The target is a Bacteroidales protein containing an RNA polymerase sigma-70 region 2 domain, and the sequence used may be just one domain of it.

Target sequence: MNSESDIRNFNNLFNEYYSRFVRFAMGYLKDRPVAEDFVSEAFTLYWENRENLLPNTNAPAYILTIVKNKCINHLHHEQIRLRTEKPISAITFII

The binder is an antibody Fv, starting from: VH: QVQLVESGGGLIQPGGSLRLSCAVSGFDFALNYFTWVRQAPGKGLEWVSVIEIDGLRAYADSVVGRFTISRDNSKNTLYLQMNSLRAEDTAVYYCASTDFSSGYLWLLEYWGQGTLVTVSS VL: DIQMTQSPSTLSASVGDRVTITCRASQSINNRLAWYQQKPGKAPKLLIYDATSLQSGVPSRFSGSGSGTEFTLTISSLQPDDFATYYCQQYSRYYRVTFGQGTKVDIK

Structure prediction before any mutation:
């Protein structure tokens, strides 16, 4: 069973950042339901992995990095499906 | 209030090295990407480099291999290490960004005042 | 990379004139275009984002239009404060940031 402190910290993160992270994801995506799913999944992955993180981990930055990676993977998948777009050479995909 | 303040510019000889700094306040530094843009005297704006929240970096072709962008989240400071400087690197260097939660990736909402780098014999 | 071509390079205008500046992208950027104003010795100031959206605090005489590859900045009635250089910028999520070469608006 998770501690009350862990749950409180998670809820504070979620309340502070959820809608802001959805707007960030919408910068990559056109589909708000997909953006919301990616943000929710990122918070879930953070929660599941929280005890493996270093004590000084910046939790919002960790979660936002997961959101970004999900968005990039989604765009890469959509580019292959569409077959009409040139290979992505944007800054986000370099190194 | 968001502020970006560049420093470290000056006069340097060709082949020399210089490090620029950009001190940032007024938003969550660790959550934002940062961009360097330069402007040669009397010329237009040229994108130089960007660093993202996860440390991914990109560079203009004119500077790749010579310039290194970096960030120190503990000091809220962005850096541009410039090596093998050339006369064509003479410019005012600006740091710029926007709040990550605006949804406008790569938009340059906030700008510093700029710092002048002069590369001359 | 996406090349951004502004026209004209310079223009002369009088207070009260309607001013139009064009920016053309070498590939579609949808609506991911910004306009900046720059005065001598100052940093650029964001005017318009997403091709048509006015940044907070920017006078309503400024407007933007276009999508895809062709974009226009319009100043409906030029004021003394508007004599400056204007830049377009693309920020498509697929390509590195690029700027137009600039348009200087001088007093006639």
């Amino acid at each position: 069973m998770n501690s009350e402190s862990d749950i409180r910290n998670f809820n504070n993160l979620f309340n502070e950042y959820y809608s802001r992270f959805v707007r960030f994801a919408m910068g990559y995506l056109k589909d708000r339901p997909v953006a919301e799913d990616f943000v929710s999944e990122a918070f879930t992955l953070y929660w599941e992995n929280r005890e493996n993180l270093l004590p000084n981990t910046n939790a919002p930055a960790y979660i936002l990095t997961i959101v970004k990676n999900k968005c990039i993977n989604h765009l890469h998948h959509e580019q292959i499906r569409l077959r009409t777009e040139k290979p992505i050479s944007a800054i986000t995909f370099i190194i | 209030q968001v502020q970006l303040v560049e420093s470290g510019g000056g006069l340097i000889q060709p082949g020399g090295s210089l490090r620029l700094s950009c001190a940032v306040s007024g938003f969550d530094f660790a959550l934002n990407y940062f961009t360097w843009v330069r402007q040669a005297p009397g010329k237009g704006l040229e994108w130089v480099s960007v660093i993202e929240i996860d440390g991914l970096r990109a560079y203009a072709d004119s500077v790749v291999g010579r310039f290194t962008i970096s960030r120190d989240n503990s000091k809220n400071t962005l850096y541009l290490q410039m090596n093998s400087l050339r006369a064509e690197d003479t410019a005012v260097y600006y740091c710029a960004s926007t709040d990550f939660s605006s949804g406008y990736l790569w938009l340059l909402e906030y700008w510093g005042q700029g710092t002048l780098v002069t590369v001359s014999s | 990379d996406i090349q951004m071509t502004q026209s004209p390079s310079t223009l002369s205008a009088s207070v009260g004139d309607r001013v139009t500046i064009t920016c053309r992208a070498s590939q579609s950027i949808n609506n991911r275009l910004a306009w900046y104003q720059q005065k001598p010795g100052k940093a650029p100031k964001l005017l318009i984002y997403d091709a048509t959206s006015l940044q907070s605090g920017v006078p309503s005489r400024f407007s933007g239009s276009g999508s895809g590859t062709e974009f226009t900045l319009t100043i409906s009635s030029l004021q003394p404060d508007d004599f400056a250089t204007y830049y377009c910028q693309q920020y498509s999520r697929y390509y590195r940031v690029t700027f137009g070469q600039g348009t200087k608006v001088d007093i006639k």

The site is mostly helical, with aromatic and aliphatic residues such as Tyr17, Phe24, Tyr28 and Leu64 alongside positively charged Arg20 and Lys68. Binder residues carry H: for the heavy chain or L: for the light, and target residues have no prefix. Numbering is sequential along each chain and follows no antibody scheme. Every structure and binding effect here is computed, and however plausible, none has been measured. Each round mutates the working design, the best so far, and is compared with it.

Is H:I53T with H:D54E favourable or unfavourable for binding? Prediction: Unfavourable, so the starting design stays. In CDR-H2, H:Ile53 rests on Leu64 and H:Asp54 forms a salt bridge with Lys68. Threonine offers less nonpolar surface and glutamate moves the charge outward. Either could matter, but the variant cannot be placed reliably on the target.

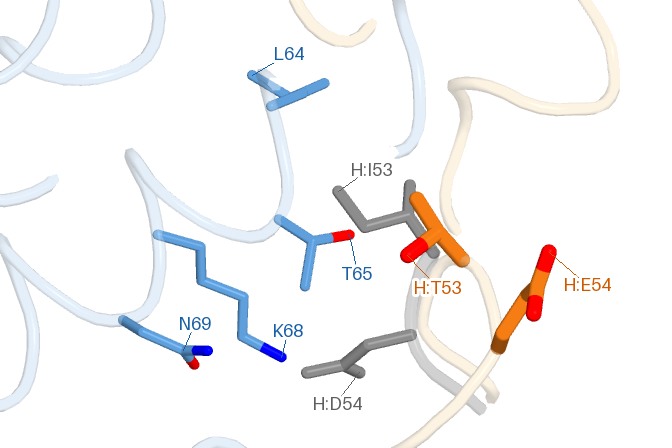
H:I53T and H:D54E on the earlier pose near Leu64 and Lys68, with old side chains gray, new ones orange and target residues blue. The close-ups each come from a single predicted structure, whose polar contacts are dashed; the text counts only contacts that most of the models share.

True or false: H:R57A with H:L105V makes a weaker binder. Prediction: True, and both are discarded. H:Arg57 in CDR-H2 has no lasting contact, whereas H:Leu105 in CDR-H3 lies against Phe24, Gly27 and Tyr28. The shorter valine may not reach that patch, though the new pose is too uncertain to tell.

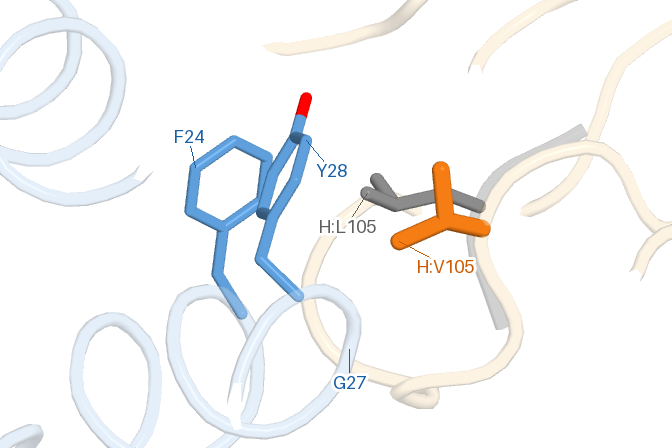
H:L105V beside Phe24, Gly27 and Tyr28.

Could L:Y95F give the binder a tighter hold? Prediction: No, the hold stays similar, and tyrosine is retained. This CDR-L3 residue only grazes Ile91, and phenylalanine makes no regular contact in a shifted pose. The hydroxyl seems to matter little.

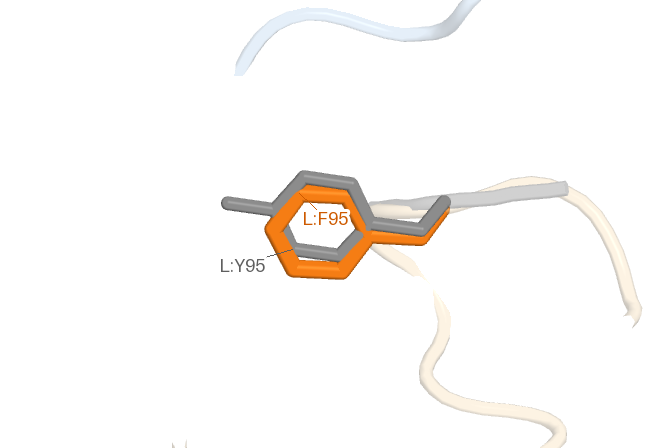
L:Y95F, with the old binder laid onto the new pose and no target residue close enough to draw.

Should H:S101N be avoided? Prediction: Yes, binding drops. H:Ser101 in CDR-H3 sits against Arg20, while the asparagine variant has no dependable pose. Since this is the only mutation, the space may well suit a small side chain. Serine stays.

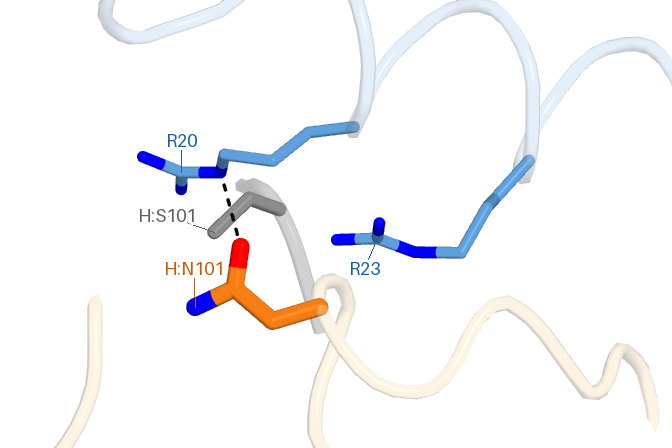
H:S101N next to Arg20 and Arg23.

Do H:L56R and L:Y95K make the antibody bind better? Prediction: No, it binds worse, and neither is kept. H:Leu56 in CDR-H2 brushes Lys68, as L:Tyr95 does Ile91. An arginine near Lys68 might be repelled, but no clear pose emerges to support this.

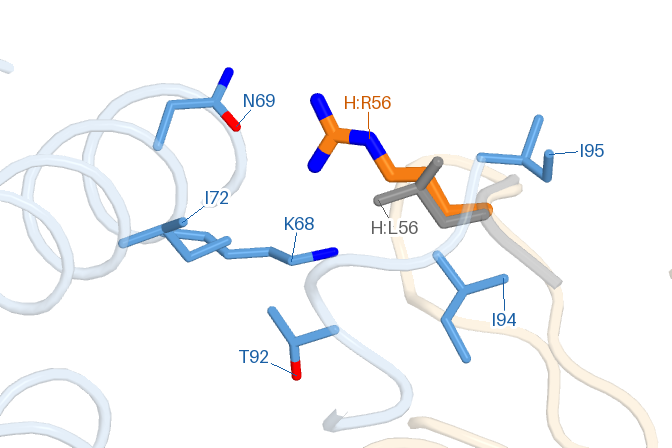
H:L56R on the earlier pose near Lys68, Asn69 and Ile72.

Is binding lost with H:L56F, H:S101Q, L:Y94L and L:R96L? Prediction: Yes, it declines, and the set is dropped. In CDR-L3, L:Tyr94 skims Leu75 and Ile88, and L:Arg96 leans on Ile91. The new contacts are unresolved. Enlarging H:Ser101 again is one possible cause among four.

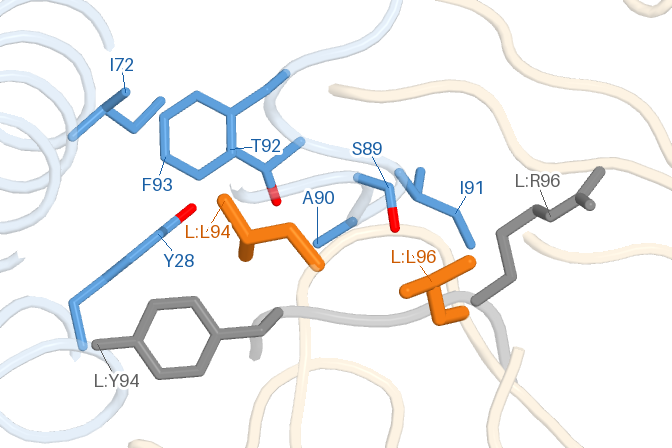
L:Y94L and L:R96L on the earlier pose near Tyr28, Ile72 and Ile91.

Are H:L31T, H:F100Y, H:W106I and L:Y94D together favourable or unfavourable? Prediction: Strongly unfavourable, leaving the working design unchanged. H:Leu31 in CDR-H1 fits among Tyr17, Pro60, Ala61 and Leu64. In CDR-H3, H:Phe100 meets Arg20, Phe21, Phe24 and Leu64, and H:Trp106 touches Ile91. Adding hydroxyls at two largely nonpolar contacts could be costly, though the variant's placement is uncertain.

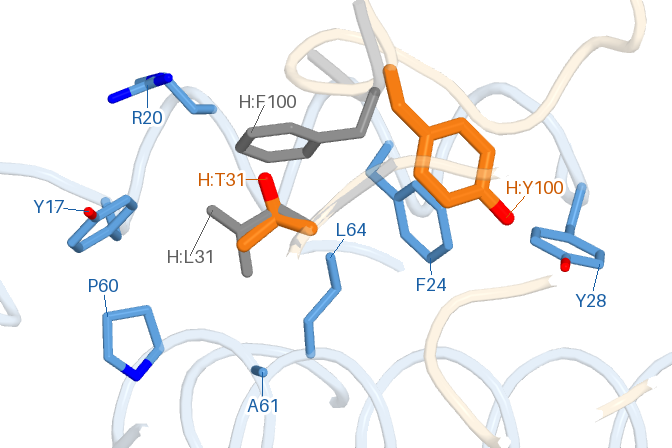
H:L31T and H:F100Y on the earlier pose near Tyr17, Phe24 and Leu64.

True or false: L:R32H weakens binding. Prediction: False; binding barely shifts, and arginine stays. L:Arg32 in CDR-L1 lightly touches Met26 and Gly27, which histidine does not maintain. As the pose moves, H:Tyr33 gains contact with Phe24 and a hydrogen bond to Tyr28, without net benefit.

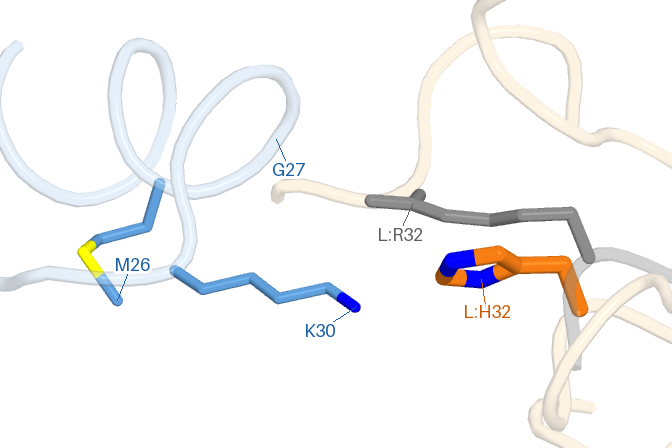
L:R32H near Met26, Gly27 and Lys30.

Could H:I53F tighten the hold? Prediction: Yes, greatly, and this becomes the working design. Isoleucine reaches only Leu64, but with the pose adjusted, phenylalanine contacts Phe24, Leu64, Thr65 and Lys68. Its broad ring probably fills space that isoleucine leaves open, lying against both an aromatic neighbour and the hydrocarbon stem of the lysine.

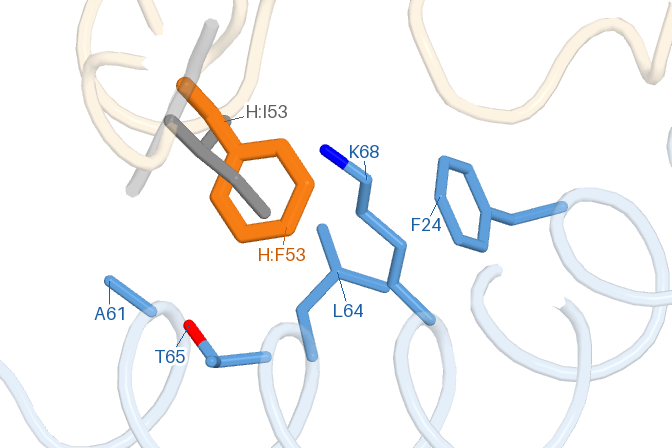
H:I53F among Phe24, Leu64, Thr65 and Lys68.

Should the combination of H:D28A, H:V50L, H:S101Y and L:R96L be avoided? Prediction: Yes, binding drops steeply, so it is rejected. Alanine cannot preserve the salt bridge from H:Asp28 in CDR-H1 to Arg20. Tyrosine may crowd the place of H:Ser101, which now also has a backbone hydrogen bond with Arg23. H:Val50 has no stable contact and L:Arg96 touches Thr92. The variant yields no trustworthy pose.

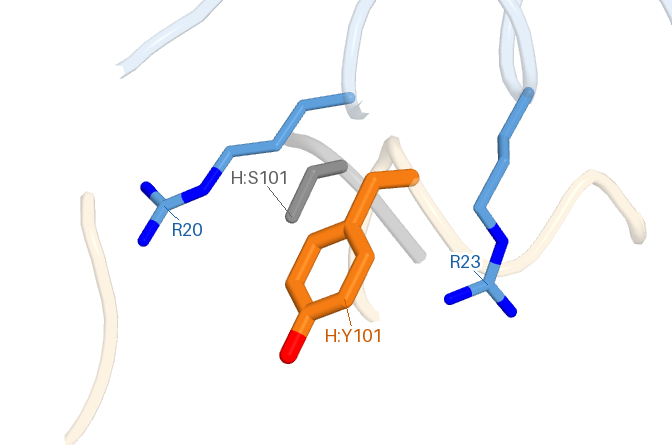
H:S101Y beside Arg20 and Arg23.

Does the antibody bind better with H:F53P, H:D54E, H:F100I and H:L105F? Prediction: No, far worse, and all are discarded. Two rings that contact Phe24 and Leu64 disappear, the acid facing Lys68 lengthens, and the leucine against Gly27 grows bulkier. With the pose unresolved, the blame cannot be divided.

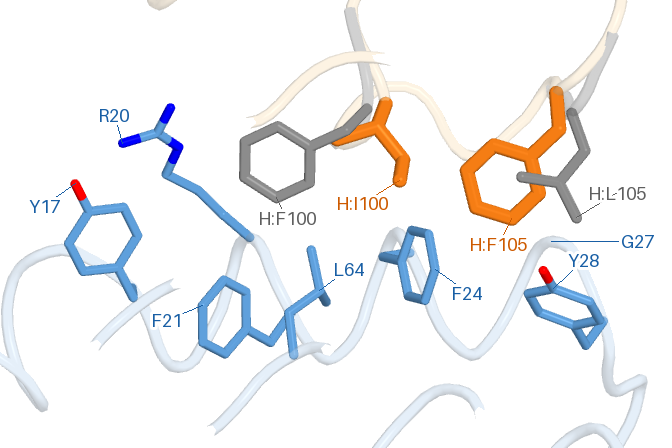
H:F100I and H:L105F on the earlier pose near Phe24, Tyr28 and Leu64.

Is binding lost with H:A30L and H:F53W? Prediction: Yes, it declines sharply, so neither is kept. H:Leu30 in CDR-H1 presses on Asn58, which alanine only grazes. Tryptophan retains Phe24, Leu64 and Lys68, adds Ala61 and hydrogen-bonds to Thr65. However, the pose shifts and H:Asp28 loses its salt bridge with Arg20. The extra bulk may gain local contacts at the expense of overall fit.

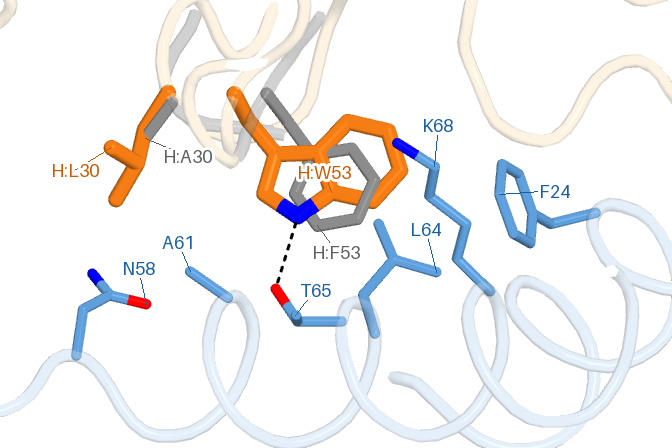
H:A30L and H:F53W near Asn58, Phe24, Leu64 and Thr65.

Is the set H:E52N, H:R57F, H:S101R and L:Y94E favourable or unfavourable? Prediction: Very unfavourable, and it is not adopted. H:Glu52 in CDR-H2 pairs with Lys68 through a charge that asparagine lacks, and H:S101R puts a large cation where serine meets Arg20 and Arg23. Both are plausible liabilities, but the variant cannot be positioned with confidence.

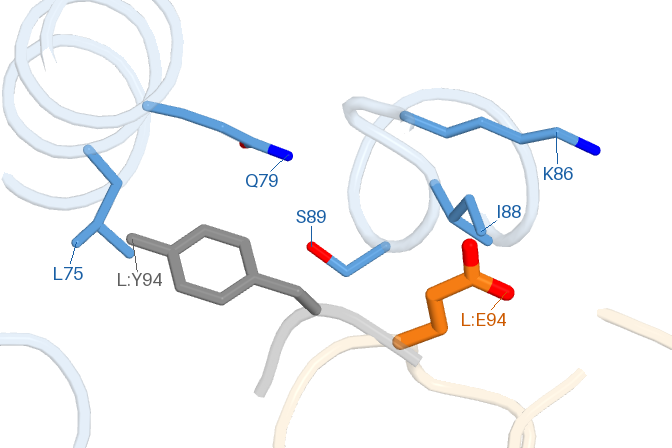
L:Y94E on the earlier pose near Leu75, Gln79 and Lys86.

True or false: H:D28F, H:A30N, H:F53W and L:Y94F together weaken binding. Prediction: True, by a wide margin, so the working design stands. The acid paired with Arg20 is removed, and tryptophan again replaces H:Phe53. These look likelier causes than changes to the faint contacts with Asn58 and Leu75, although no reliable pose is available.

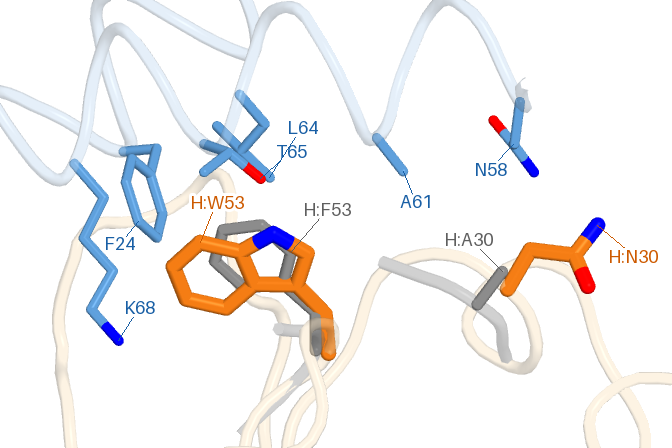
H:A30N and H:F53W on the earlier pose near Asn58, Phe24 and Leu64.

Could H:D28E with L:Y94L give a tighter hold? Prediction: Yes, and both join the working design. In a shifted pose, the longer glutamate keeps the Arg20 salt bridge while also lying against Tyr17 and hydrogen-bonding to it. L:Leu94 meets Tyr28, Phe93 and Ile95, where tyrosine only skims Leu75. Either may help. L:Y94L also belongs to an earlier losing set, so a mutation's company and background appear to matter.

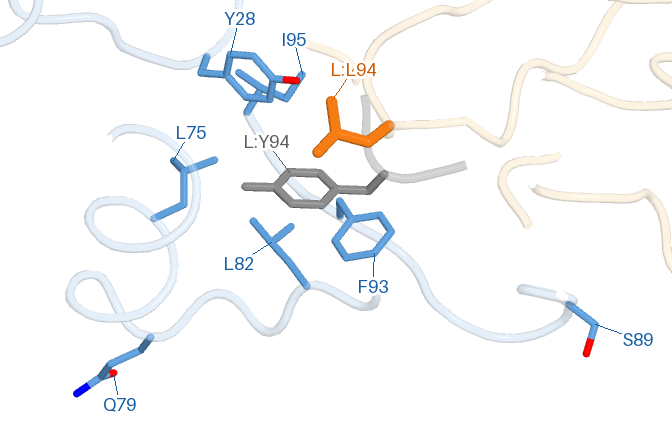
L:Y94L among Tyr28, Leu75, Phe93 and Ile95.

Should H:E28R, H:E52S, H:F100L and H:S101P be avoided as a group? Prediction: Yes, binding drops, and they are dropped too. The antibody takes a different pose, without these positions' salt bridges to Arg20 and Lys68. H:Arg28 hydrogen-bonds to Asn69 and Asn73, H:Ser52 grazes Leu54, H:Leu100 meets Ile66, and H:Pro101 touches Asn69 and Lys70. These contacts apparently fail to compensate.

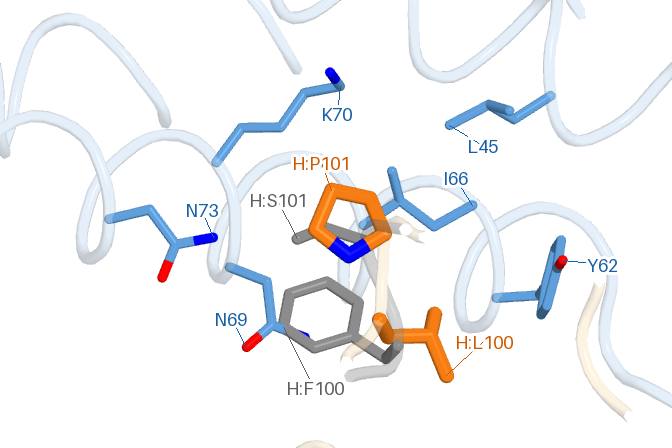
H:F100L and H:S101P near Ile66, Asn69 and Lys70, with the old binder laid onto the new pose.

Do H:A30S, H:Y33D, L:S92N and L:R93P improve binding? Prediction: Yes, binding goes up, and all are carried forward. The pose shifts, and the small hydroxyl of H:Ser30 hydrogen-bonds to Asn58. The other new residues make no sustained contact, and L:Arg93's contacts with Thr92 and Ile94 disappear. The hydrogen bond is a reasonable explanation, but it is not tested alone.

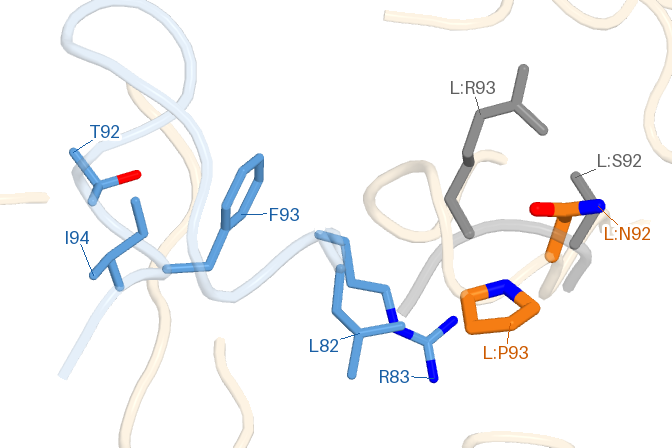
L:S92N and L:R93P near Thr92, Phe93 and Ile94.

Is binding lost with H:W106N, L:N30D, L:N31S and L:R96P? Prediction: No, it is gained, and the set is kept. None of these positions in CDR-H3, CDR-L1 and CDR-L3 holds a consistent contact before or after, so direct contacts do not explain the gain. Elsewhere, H:Glu28 is no longer close to Glu16, which may ease repulsion.

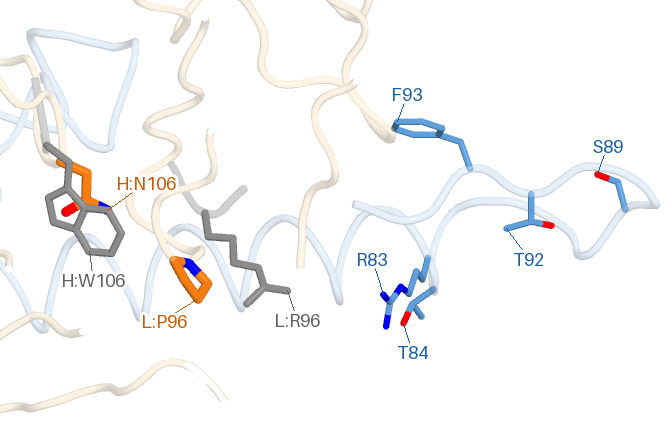
H:W106N and L:R96P near Arg83, Ser89 and Thr92.

This working design is the overall best, predicted to bind far better than the start and with a confidently modelled interface: VH: QVQLVESGGGLIQPGGSLRLSCAVSGFEFSLNDFTWVRQAPGKGLEWVSVIEFDGLRAYADSVVGRFTISRDNSKNTLYLQMNSLRAEDTAVYYCASTDFSSGYLNLLEYWGQGTLVTVSS VL: DIQMTQSPSTLSASVGDRVTITCRASQSIDSRLAWYQQKPGKAPKLLIYDATSLQSGVPSRFSGSGSGTEFTLTISSLQPDDFATYYCQQYNPLYPVTFGQGTKVDIK

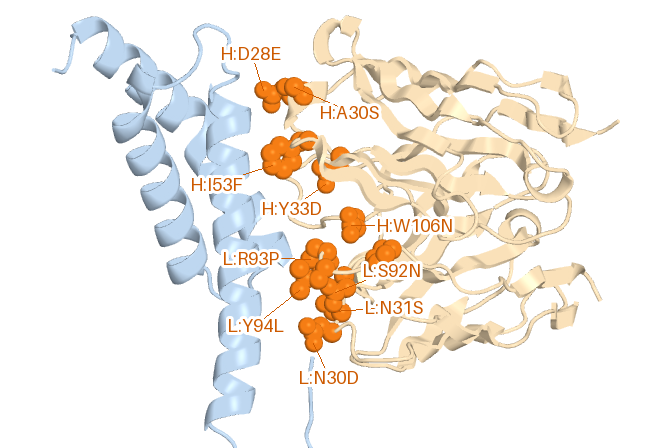
The final complex, with the target pale blue, the binder pale orange and side chains that differ from the start as orange spheres.

For this target, the predictions favour nonpolar side chains covering the surface around Phe24 and Leu64. H:Phe53 has the clearest support, as a large gain from a single mutation, and it works alongside H:Leu31, H:Phe100 and H:Leu105. In the final model, L:Pro93 and L:Leu94 extend that cover over Tyr28, with the leucine also reaching Leu75.

Around this core, they favour acids facing the target's positive charges: H:Glu28 for Arg20, and H:Glu52 and H:Asp54 for Lys68. Small serines suit H:30 by Asn58 and H:101 by Arg20 and Arg23. L:Arg32 adds hydrogen bonds to the backbone of Gly27 and Tyr28, despite the like charge of nearby Lys30.

The predictions discourage removing those acids, enlarging H:Ser101, putting tryptophan at H:53, or replacing H:Leu31, H:Phe100 or H:Leu105. Apart from H:S101N, these warnings come from combined mutations, so each is tentative.